The target was a DUF3892 domain-containing protein from Cystobacterineae, possibly a single domain of it, and the binder was a nanobody.

Target sequence: MAKWADFIISAVRYDSSGTHIKALKVHVDDGRAHMPRGSIWTFEDVAREILNGHTFITTVRDPNEEGEYAPGAFVHLTLRTHQDKSRKDNLTNLPQF

Starting nanobody: QVQLQESGGGLVQPGGSLRLSCAASGSDFHVISSGWYRQTPGNQRELVATISLNGRIEYADSLKGRFTISRENAENTVYLQMNSLKPEDTAIYYCKYTLGFYDEPRRDYWGQGTQVTVSS

Backbone model:
């Protein structure tokens, strides 16, 4: 069996508003098809490991085999302006360079 | 409960070699990263080397080429091969593990420390 990434994310918990990631269930990808248990990571933990060069992939359930995981999509960090998280409002109003 | 078993320190002549080992045992866990730090009296603990789950290795710049970190995944053991030892390498060496557990936050664990003395 081949390894997909360094880590697999199988579940997410959002805060009560549904807009911020509160926790992620993260598994070590050791190349096995069955890895249903994982540990609880914060968003900050995942971000730190991505910046340290580790790869993360989401999972989807294999529709033909219960309890098995199939690869979903690789995870990456992005920066964007957003009213909920930005220290500056209206970045589109900045003078042009 | 996780236990870390360190070994391999001691007294060595300048130019000599030592190999430190640190085994993690206990409840079901998975290793996220492991490594070695050292501390001299009056100073803060400093990085020596780390090895991440994906095999990425980092060394303190001043120790590159003399020290080699490695691991044995089947026994959850990390090693530090120290060559060309100098009196300035005298310190207490600590292993560190970052571990994940079923449905719990990941945690850092430190060994008790192993004395390395390089006599000049």
């Amino acid at each position: 069996m081949a390894k997909w990434a360094d880590f697999i994310i199988s579940a997410v918990r959002y805060d009560s508003s549904g807009t911020h990631i509160k926790a992620l269930k993260v598994h070590v990808d050791d190349g096995r098809a069955h890895m249903p248990r994982g540990s609880i990571w914060t968003f900050e933990d995942v971000a730190r490991e991505i910046l340290n060069g580790h790869t993360f992939i989401t999972t989807v359930r294999d529709p033909n085999e219960e309890g098995e995981y199939a690869p979903g999509a690789f995870v990456h960090l992005t920066l964007r302006t957003h009213q909920d998280k930005s220290r500056k409002d209206n970045l589109t109003n900045l003078p042009q360079f | 409960q996780v236990q870390l078993q360190e070994s391999g320190g001691g007294l060595v002549q300048p130019g000599g070699s030592l190999r430190l080992s640190c085994a993690a045992s206990g409840s079901d866990f998975h290793v996220i990263s492991s490594g070695w730090y050292r501390q001299t009296p009056g100073n803060q603990r400093e990085l020596v080397a780390t090895i991440s789950l994906n095999g990425r290795i980092e060394y303190a710049d001043s120790l590159k080429g003399r020290f080699t970190i490695s691991r044995e995944n089947a026994e959850n053991t990390v090693y530090l091969q120290m060559n060309s030892l100098k009196p300035e390498d005298t310190a207490i060496y600590y292993c560190k593990y970052t571990l994940g557990f079923y449905d719990e936050p990941r945690r850092d664990y430190w060994g008790q420390g192993t004395q390395v003395t390089v006599s000049s």

The site comprised strand residues (Phe7, Lys25, Val28 and Ser39 to Trp41), helical residues (Glu49, Leu51 and Asn52) and loop residues (Asp6, Asp30, Pro36 to Gly38, Gly53 and His54). Numbering ran sequentially along each chain, without an antibody scheme. All structures and effects on binding were computed, not measured. Each trial edited the best design so far, called the reference, and was compared with it.

## Trial 1: S52L

S52L, in CDR2, raised predicted affinity. The starting nanobody could not be placed reliably on the target, whereas the variant settled with Leu52 against target Asn52 and His54. The larger, nonpolar side chain probably supplied packing that serine could not. This design became the reference.

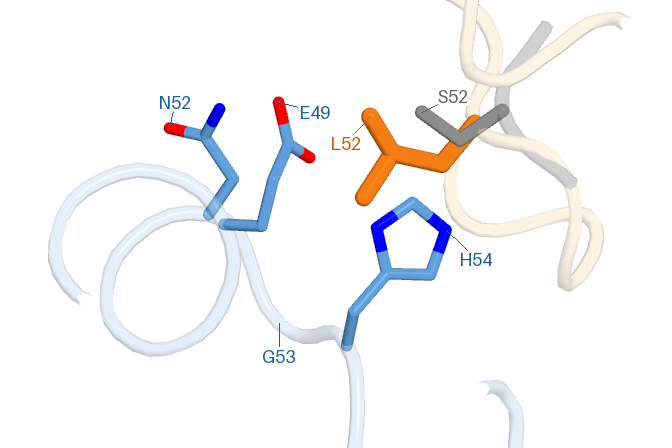
S52L, with the old side chain in gray, the new one in orange, and target Glu49, Asn52, Gly53 and His54 in blue. Each close-up shows one of several predicted models, with close polar atoms joined by dashes; the discussion ignores those that don't recur across predictions.

## Trial 2: L52K/F101R/R106A

L52K/F101R/R106A was expected to be a far weaker binder and was discarded. No reliable pose remained. The edits replaced Leu52, put a positive charge where CDR3 grazed target Gly38 and Ser39, and removed the salt bridges from binder Arg106 to target Asp45 and Glu49. Their effects could not be separated.

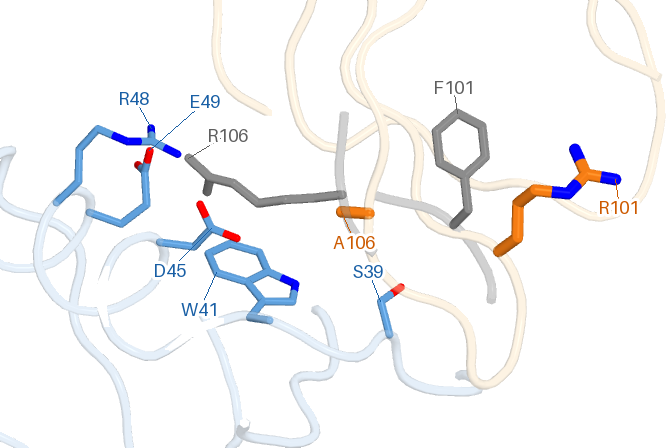
F101R/R106A with target Ser39, Trp41, Asp45, Arg48 and Glu49.

## Trial 3: Y102E

Y102E, in CDR3, left predicted affinity about the same and was not adopted. Tyrosine had rested against target Arg37, while glutamate only brushed Arg37 and Gly38. The pose shifted and the CDR1 and CDR2 contacts rearranged, but the aromatic ring appeared dispensable.

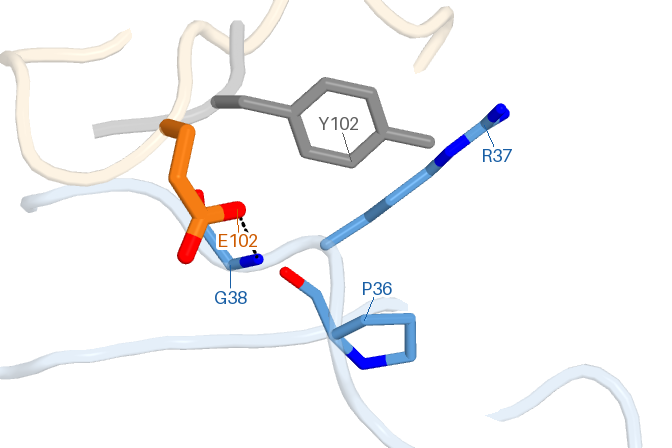
Y102E with target Pro36, Arg37 and Gly38.

## Trial 4: F101W/D103F/P105R

Predicted affinity was much lower with F101W/D103F/P105R, so the reference stood. The variant had no dependable pose. Binder Phe101 and Pro105 had made only light contact, but Asp103 had formed salt bridges with target Lys25 and Arg37. Losing that charge was a plausible cause, although it was not isolated here.

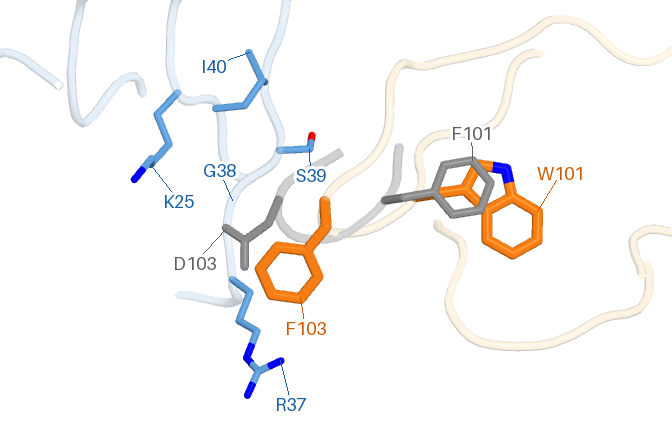
F101W/D103F with target Lys25, Arg37, Gly38, Ser39 and Ile40.

## Trial 5: E104M

E104M, in CDR3, lowered predicted affinity and was dropped. Binder Glu104 had shared a backbone hydrogen bond with target Ile40, and the variant could not be placed with confidence. Methionine has the same backbone groups, so this contact did not explain the result.

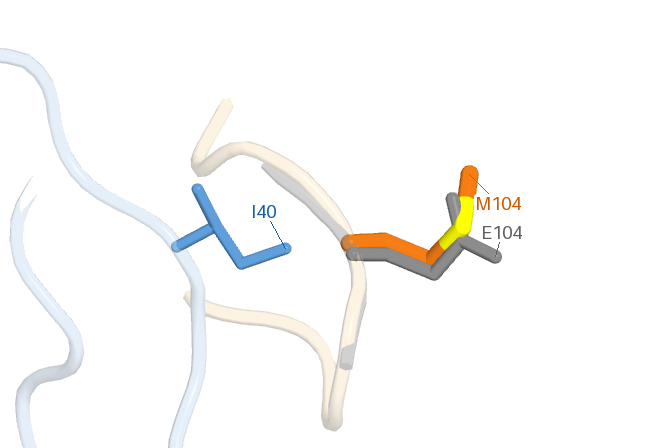
E104M with target Ile40.

## Trial 6: L53S

With L53S, in CDR2, predicted affinity was essentially unchanged, and the reference was retained. Leucine had packed against target Phe7, Val28 and His54. Serine gave up that packing but kept the backbone hydrogen bond to His54 and added another bond to it, which may have compensated.

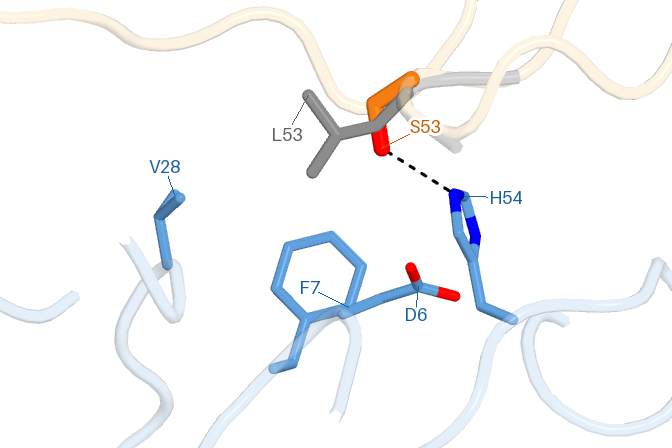
L53S with target Asp6, Phe7, Val28 and His54.

## Trial 7: R106W

R106W, in CDR3, was expected to make a much weaker binder and was rejected. Arginine had lain against target Trp41 and paired with Asp45 and Glu49, despite the nearby positive charge of target Arg48. With tryptophan, no convincing pose emerged, perhaps because a bulky, rigid ring fitted poorly there.

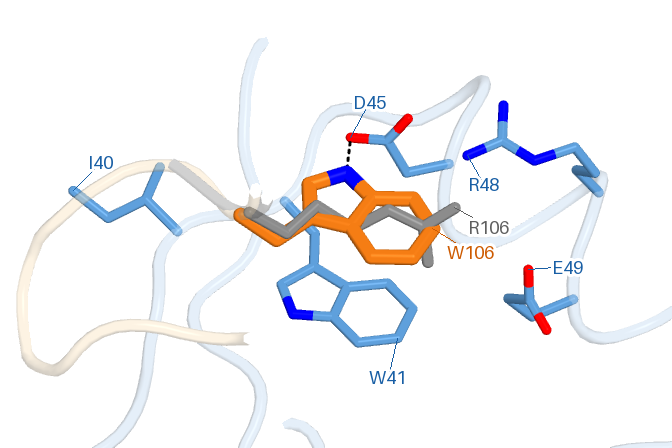
R106W with target Ile40, Trp41, Asp45, Arg48 and Glu49.

## Trial 8: I32L/L53Q/R56T

I32L/L53Q/R56T sharply reduced predicted affinity and was not kept. In CDR1, Ile32 had contacted target Phe7, Trp41 and Glu49. In CDR2, Leu53 had also reached Phe7, and Arg56 had touched target Gly53. Disturbed hydrophobic packing could explain why the pose became uncertain, but no single edit could be blamed.

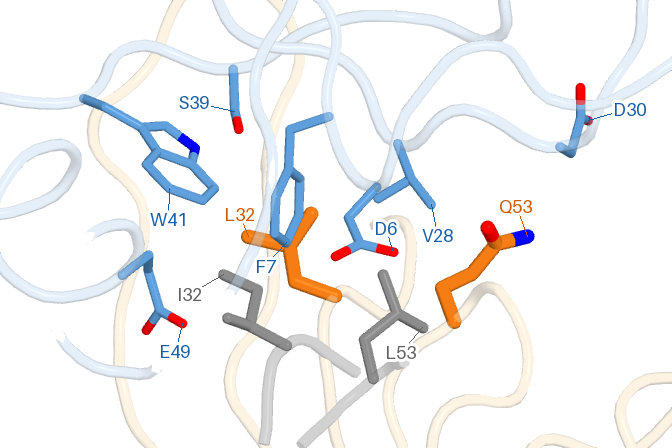
I32L/L53Q with target Asp6, Phe7, Val28, Asp30, Ser39, Trp41 and Glu49.

## Trial 9: D103Q

Predicted affinity was lower for D103Q, which was set aside. Binder Asp103 had paired with target Lys25 and Arg37 and made a backbone hydrogen bond with Gly38. Neutral glutamine cannot form salt bridges, and the variant lacked a reliable pose, suggesting that this basic patch favored a negative charge.

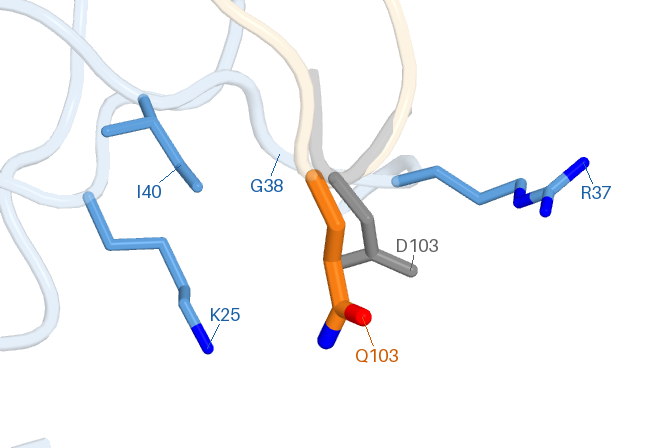
D103Q with target Lys25, Arg37, Gly38 and Ile40.

## Trial 10: F101E/Y102E/R106P

F101E/Y102E/R106P was expected to be a stronger binder and became the reference. Where binder Phe101 had made only glancing contact, Glu101 formed a backbone hydrogen bond to target Ser39. Binder Glu102 packed along target Met35, Pro36 and Arg37 and bonded to the Arg37 backbone. Binder Pro106 kept contact with target Trp41 and Asp45, losing both arginine's salt bridges and its possible repulsion from Arg48.

Those salt bridges were therefore not essential in this combination. Y102E alone had been neutral, so the gain probably involved one or both of the other edits.

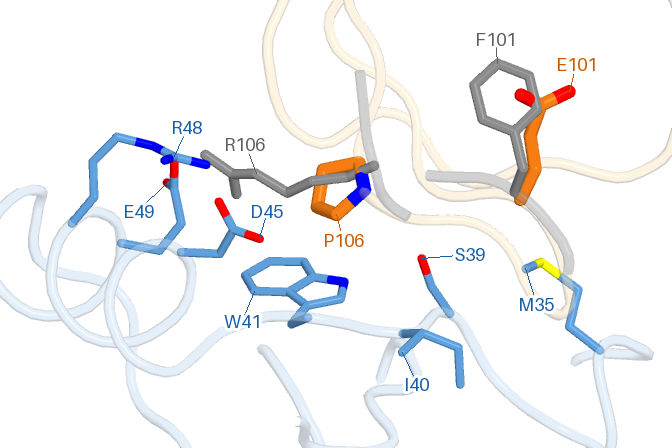
F101E/R106P with target Met35, Ser39, Ile40, Trp41, Asp45, Arg48 and Glu49.

## Trial 11: I32V/L52P/D103S

I32V/L52P/D103S gave far lower predicted affinity and was discarded. No trustworthy pose was found. The edits shortened the side chain facing target Phe7 and Trp41, replaced the leucine on target Asn52 and His54, and removed the charge paired with target Arg37. Any of these could have contributed.

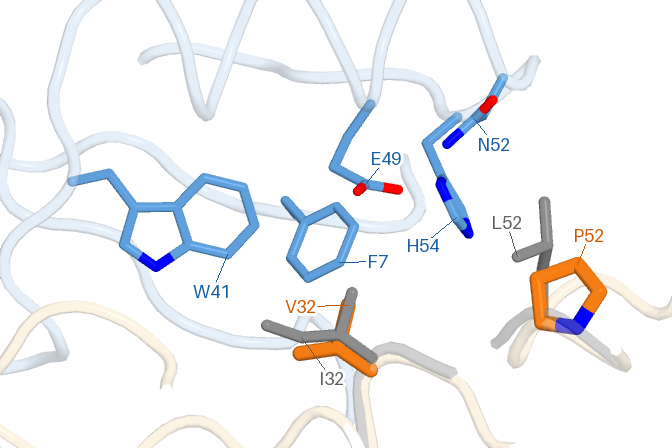
I32V/L52P, with the variant laid onto the earlier design's pose, beside target Phe7, Trp41, Glu49, Asn52 and His54.

## Trial 12: R107E

Predicted affinity fell steeply with R107E, in CDR3, and the reference stood. The variant could not be positioned reliably, yet binder Arg107 had made no consistent target contact. The contacts thus offered no explanation, although reversing the charge might have altered the already acidic loop's conformation.

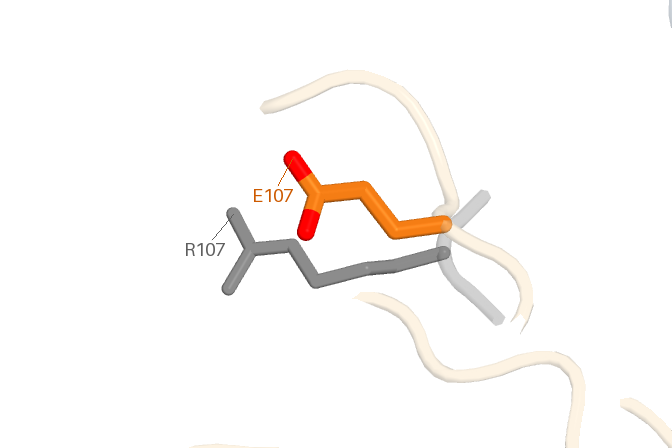
R107E, with no target residue close enough to be drawn.

## Trial 13: G100P

G100P, in CDR3, gave higher predicted affinity and was carried forward. Glycine had grazed target Met35 and Ser39, and proline touched Val28, Arg37 and Ser39 just as lightly. The pose shifted, however. Binder His30 left target His27, packed against Asp30 and Pro36, and hydrogen-bonded to Asp30, while binder Ile32 lost target Trp41 and Glu49. Proline restricts the backbone, so the benefit may have come from loop shape.

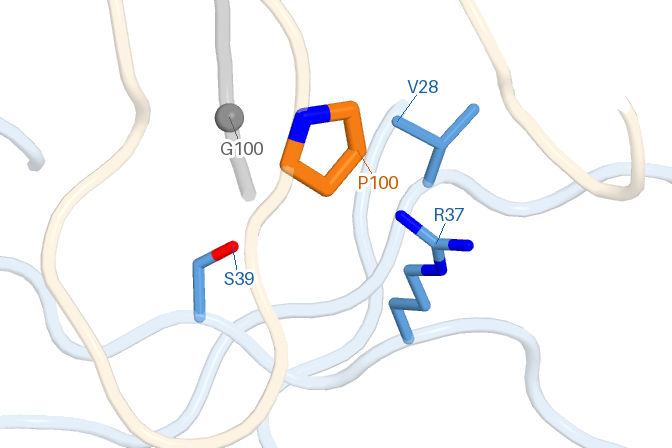
G100P with target Val28, Arg37 and Ser39.

## Trial 14: H30S

H30S, in CDR1, was expected to bind about as well as the reference and was not adopted. Serine kept contact with target Val28 but lost Asp30 and Pro36. A new salt bridge between binder Asp28 and target Arg32 may have offset those losses.

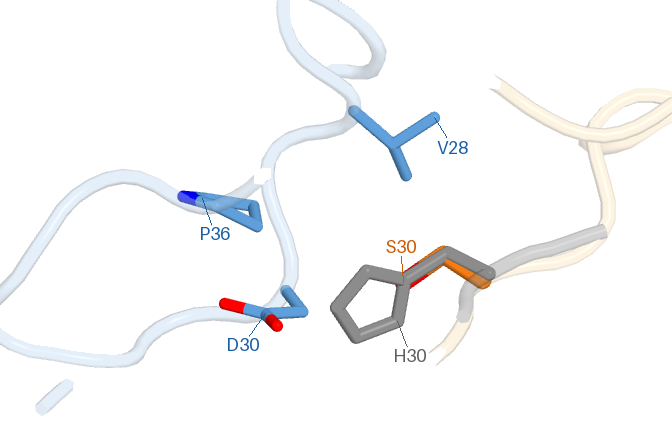
H30S with target Val28, Asp30 and Pro36.

## Trial 15: H30F

H30F was expected to yield a weaker binder, so histidine stayed. Phenylalanine kept the packing on target Val28, Asp30 and Pro36 and reached Arg32, which also paired with binder Asp28. The hydrogen bond to target Asp30 disappeared. Since serine had lost that bond without penalty, the likelier problem was a large nonpolar ring beside charged residues.

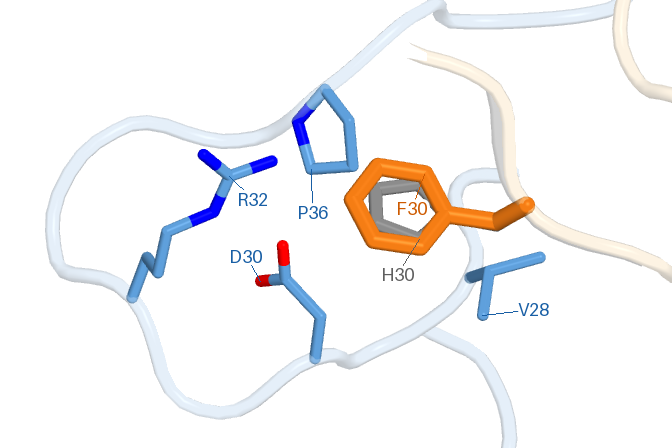
H30F with target Val28, Asp30, Arg32 and Pro36.

## Trial 16: E102G

E102G made predicted affinity much lower and was rejected. In the reference, binder Glu102 formed a salt bridge with target Lys25, lay against Arg37 and bonded to the Gly38 backbone. Glycine made only a backbone hydrogen bond to target Ser39, and binder His30 lost its hold on target Asp30. Missing side-chain contacts and greater loop flexibility may both have mattered.

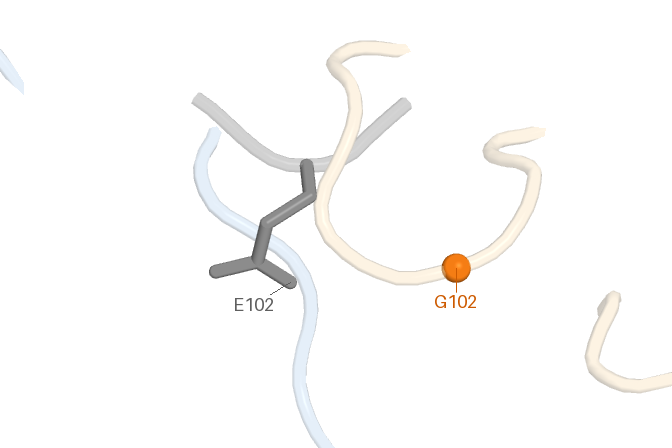
E102G, with the old binder laid onto the new pose and no target residue close enough to be drawn.

## Trial 17: L52S/P100S/E101S

L52S/P100S/E101S was expected to be a far weaker binder and was dropped. Binder Ser52 only skimmed target His54, where leucine had packed against both Asn52 and His54. Binder Ser100 gained a hydrogen bond to target Ser39, while position 101 lost one. Removing Leu52 and Pro100, each individually favorable earlier, probably drove the decline, though their shares were unknown.

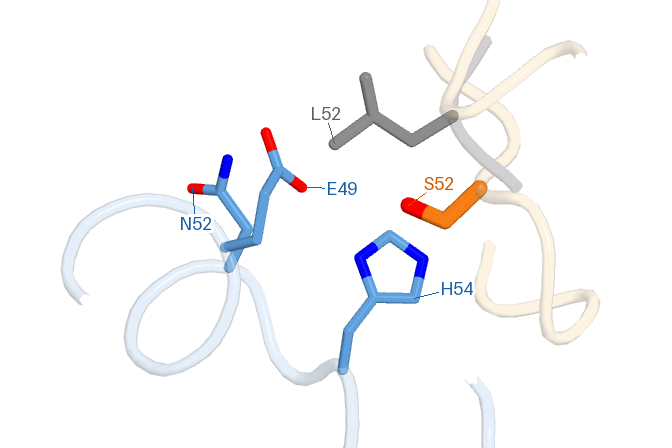
L52S with target Glu49, Asn52 and His54.

## Trial 18: E101S

E101S alone made little difference to predicted affinity, and the reference was kept. Serine preserved the backbone hydrogen bond to target Ser39, suggesting that the glutamate side chain contributed little. This also pointed to positions 52 and 100 as the source of the preceding loss.

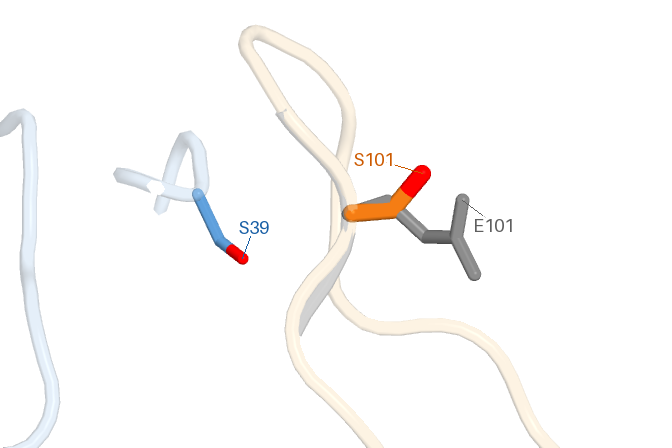
E101S with target Ser39.

## Final design and target preferences

The best design came from trial 13 and carried S52L/G100P/F101E/Y102E/R106P. Its predicted affinity was far higher than that of the starting nanobody, although its interface was modelled with only moderate confidence.

Final sequence: QVQLQESGGGLVQPGGSLRLSCAASGSDFHVISSGWYRQTPGNQRELVATILLNGRIEYADSLKGRFTISRENAENTVYLQMNSLKPEDTAIYYCKYTLPEEDEPPRDYWGQGTQVTVSS

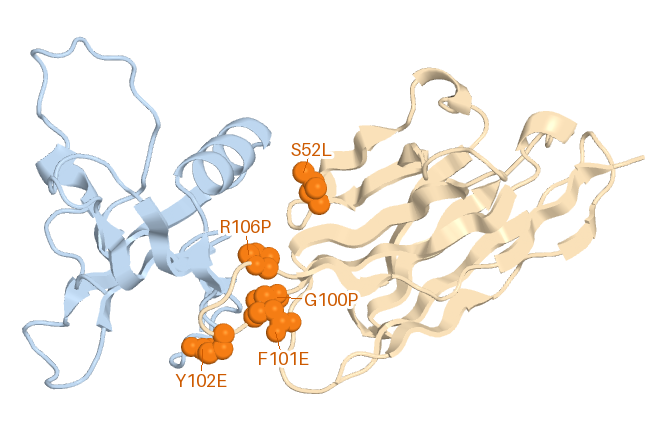
The final complex, with the target in pale blue, the binder in pale orange and the side chains that differ from the start as orange spheres.

The predictions favored an acidic CDR3 running along target Gly38 to Ile40, held by backbone hydrogen bonds from binder positions 101, 103 and 104. Binder Glu102 and Asp103 paired with target Lys25, and glutamate was preferred to methionine at 104. Proline was favored at 100 and, in combination with other edits, suited position 106 against target Trp41.

In CDR2, the predictions favored leucine at 52 against target Asn52 and His54, with binder Asn54 hydrogen-bonding to the same stretch. In CDR1, Ile32 covered target Phe7, and position 30 did best with polar histidine or serine. Binder positions 53 and 101 also tolerated serine.

The changes to avoid, on these predictions, were neutralizing binder Asp103, reducing position 102 to glycine, placing phenylalanine at 30 or tryptophan at 106, and reversing the charge of Arg107.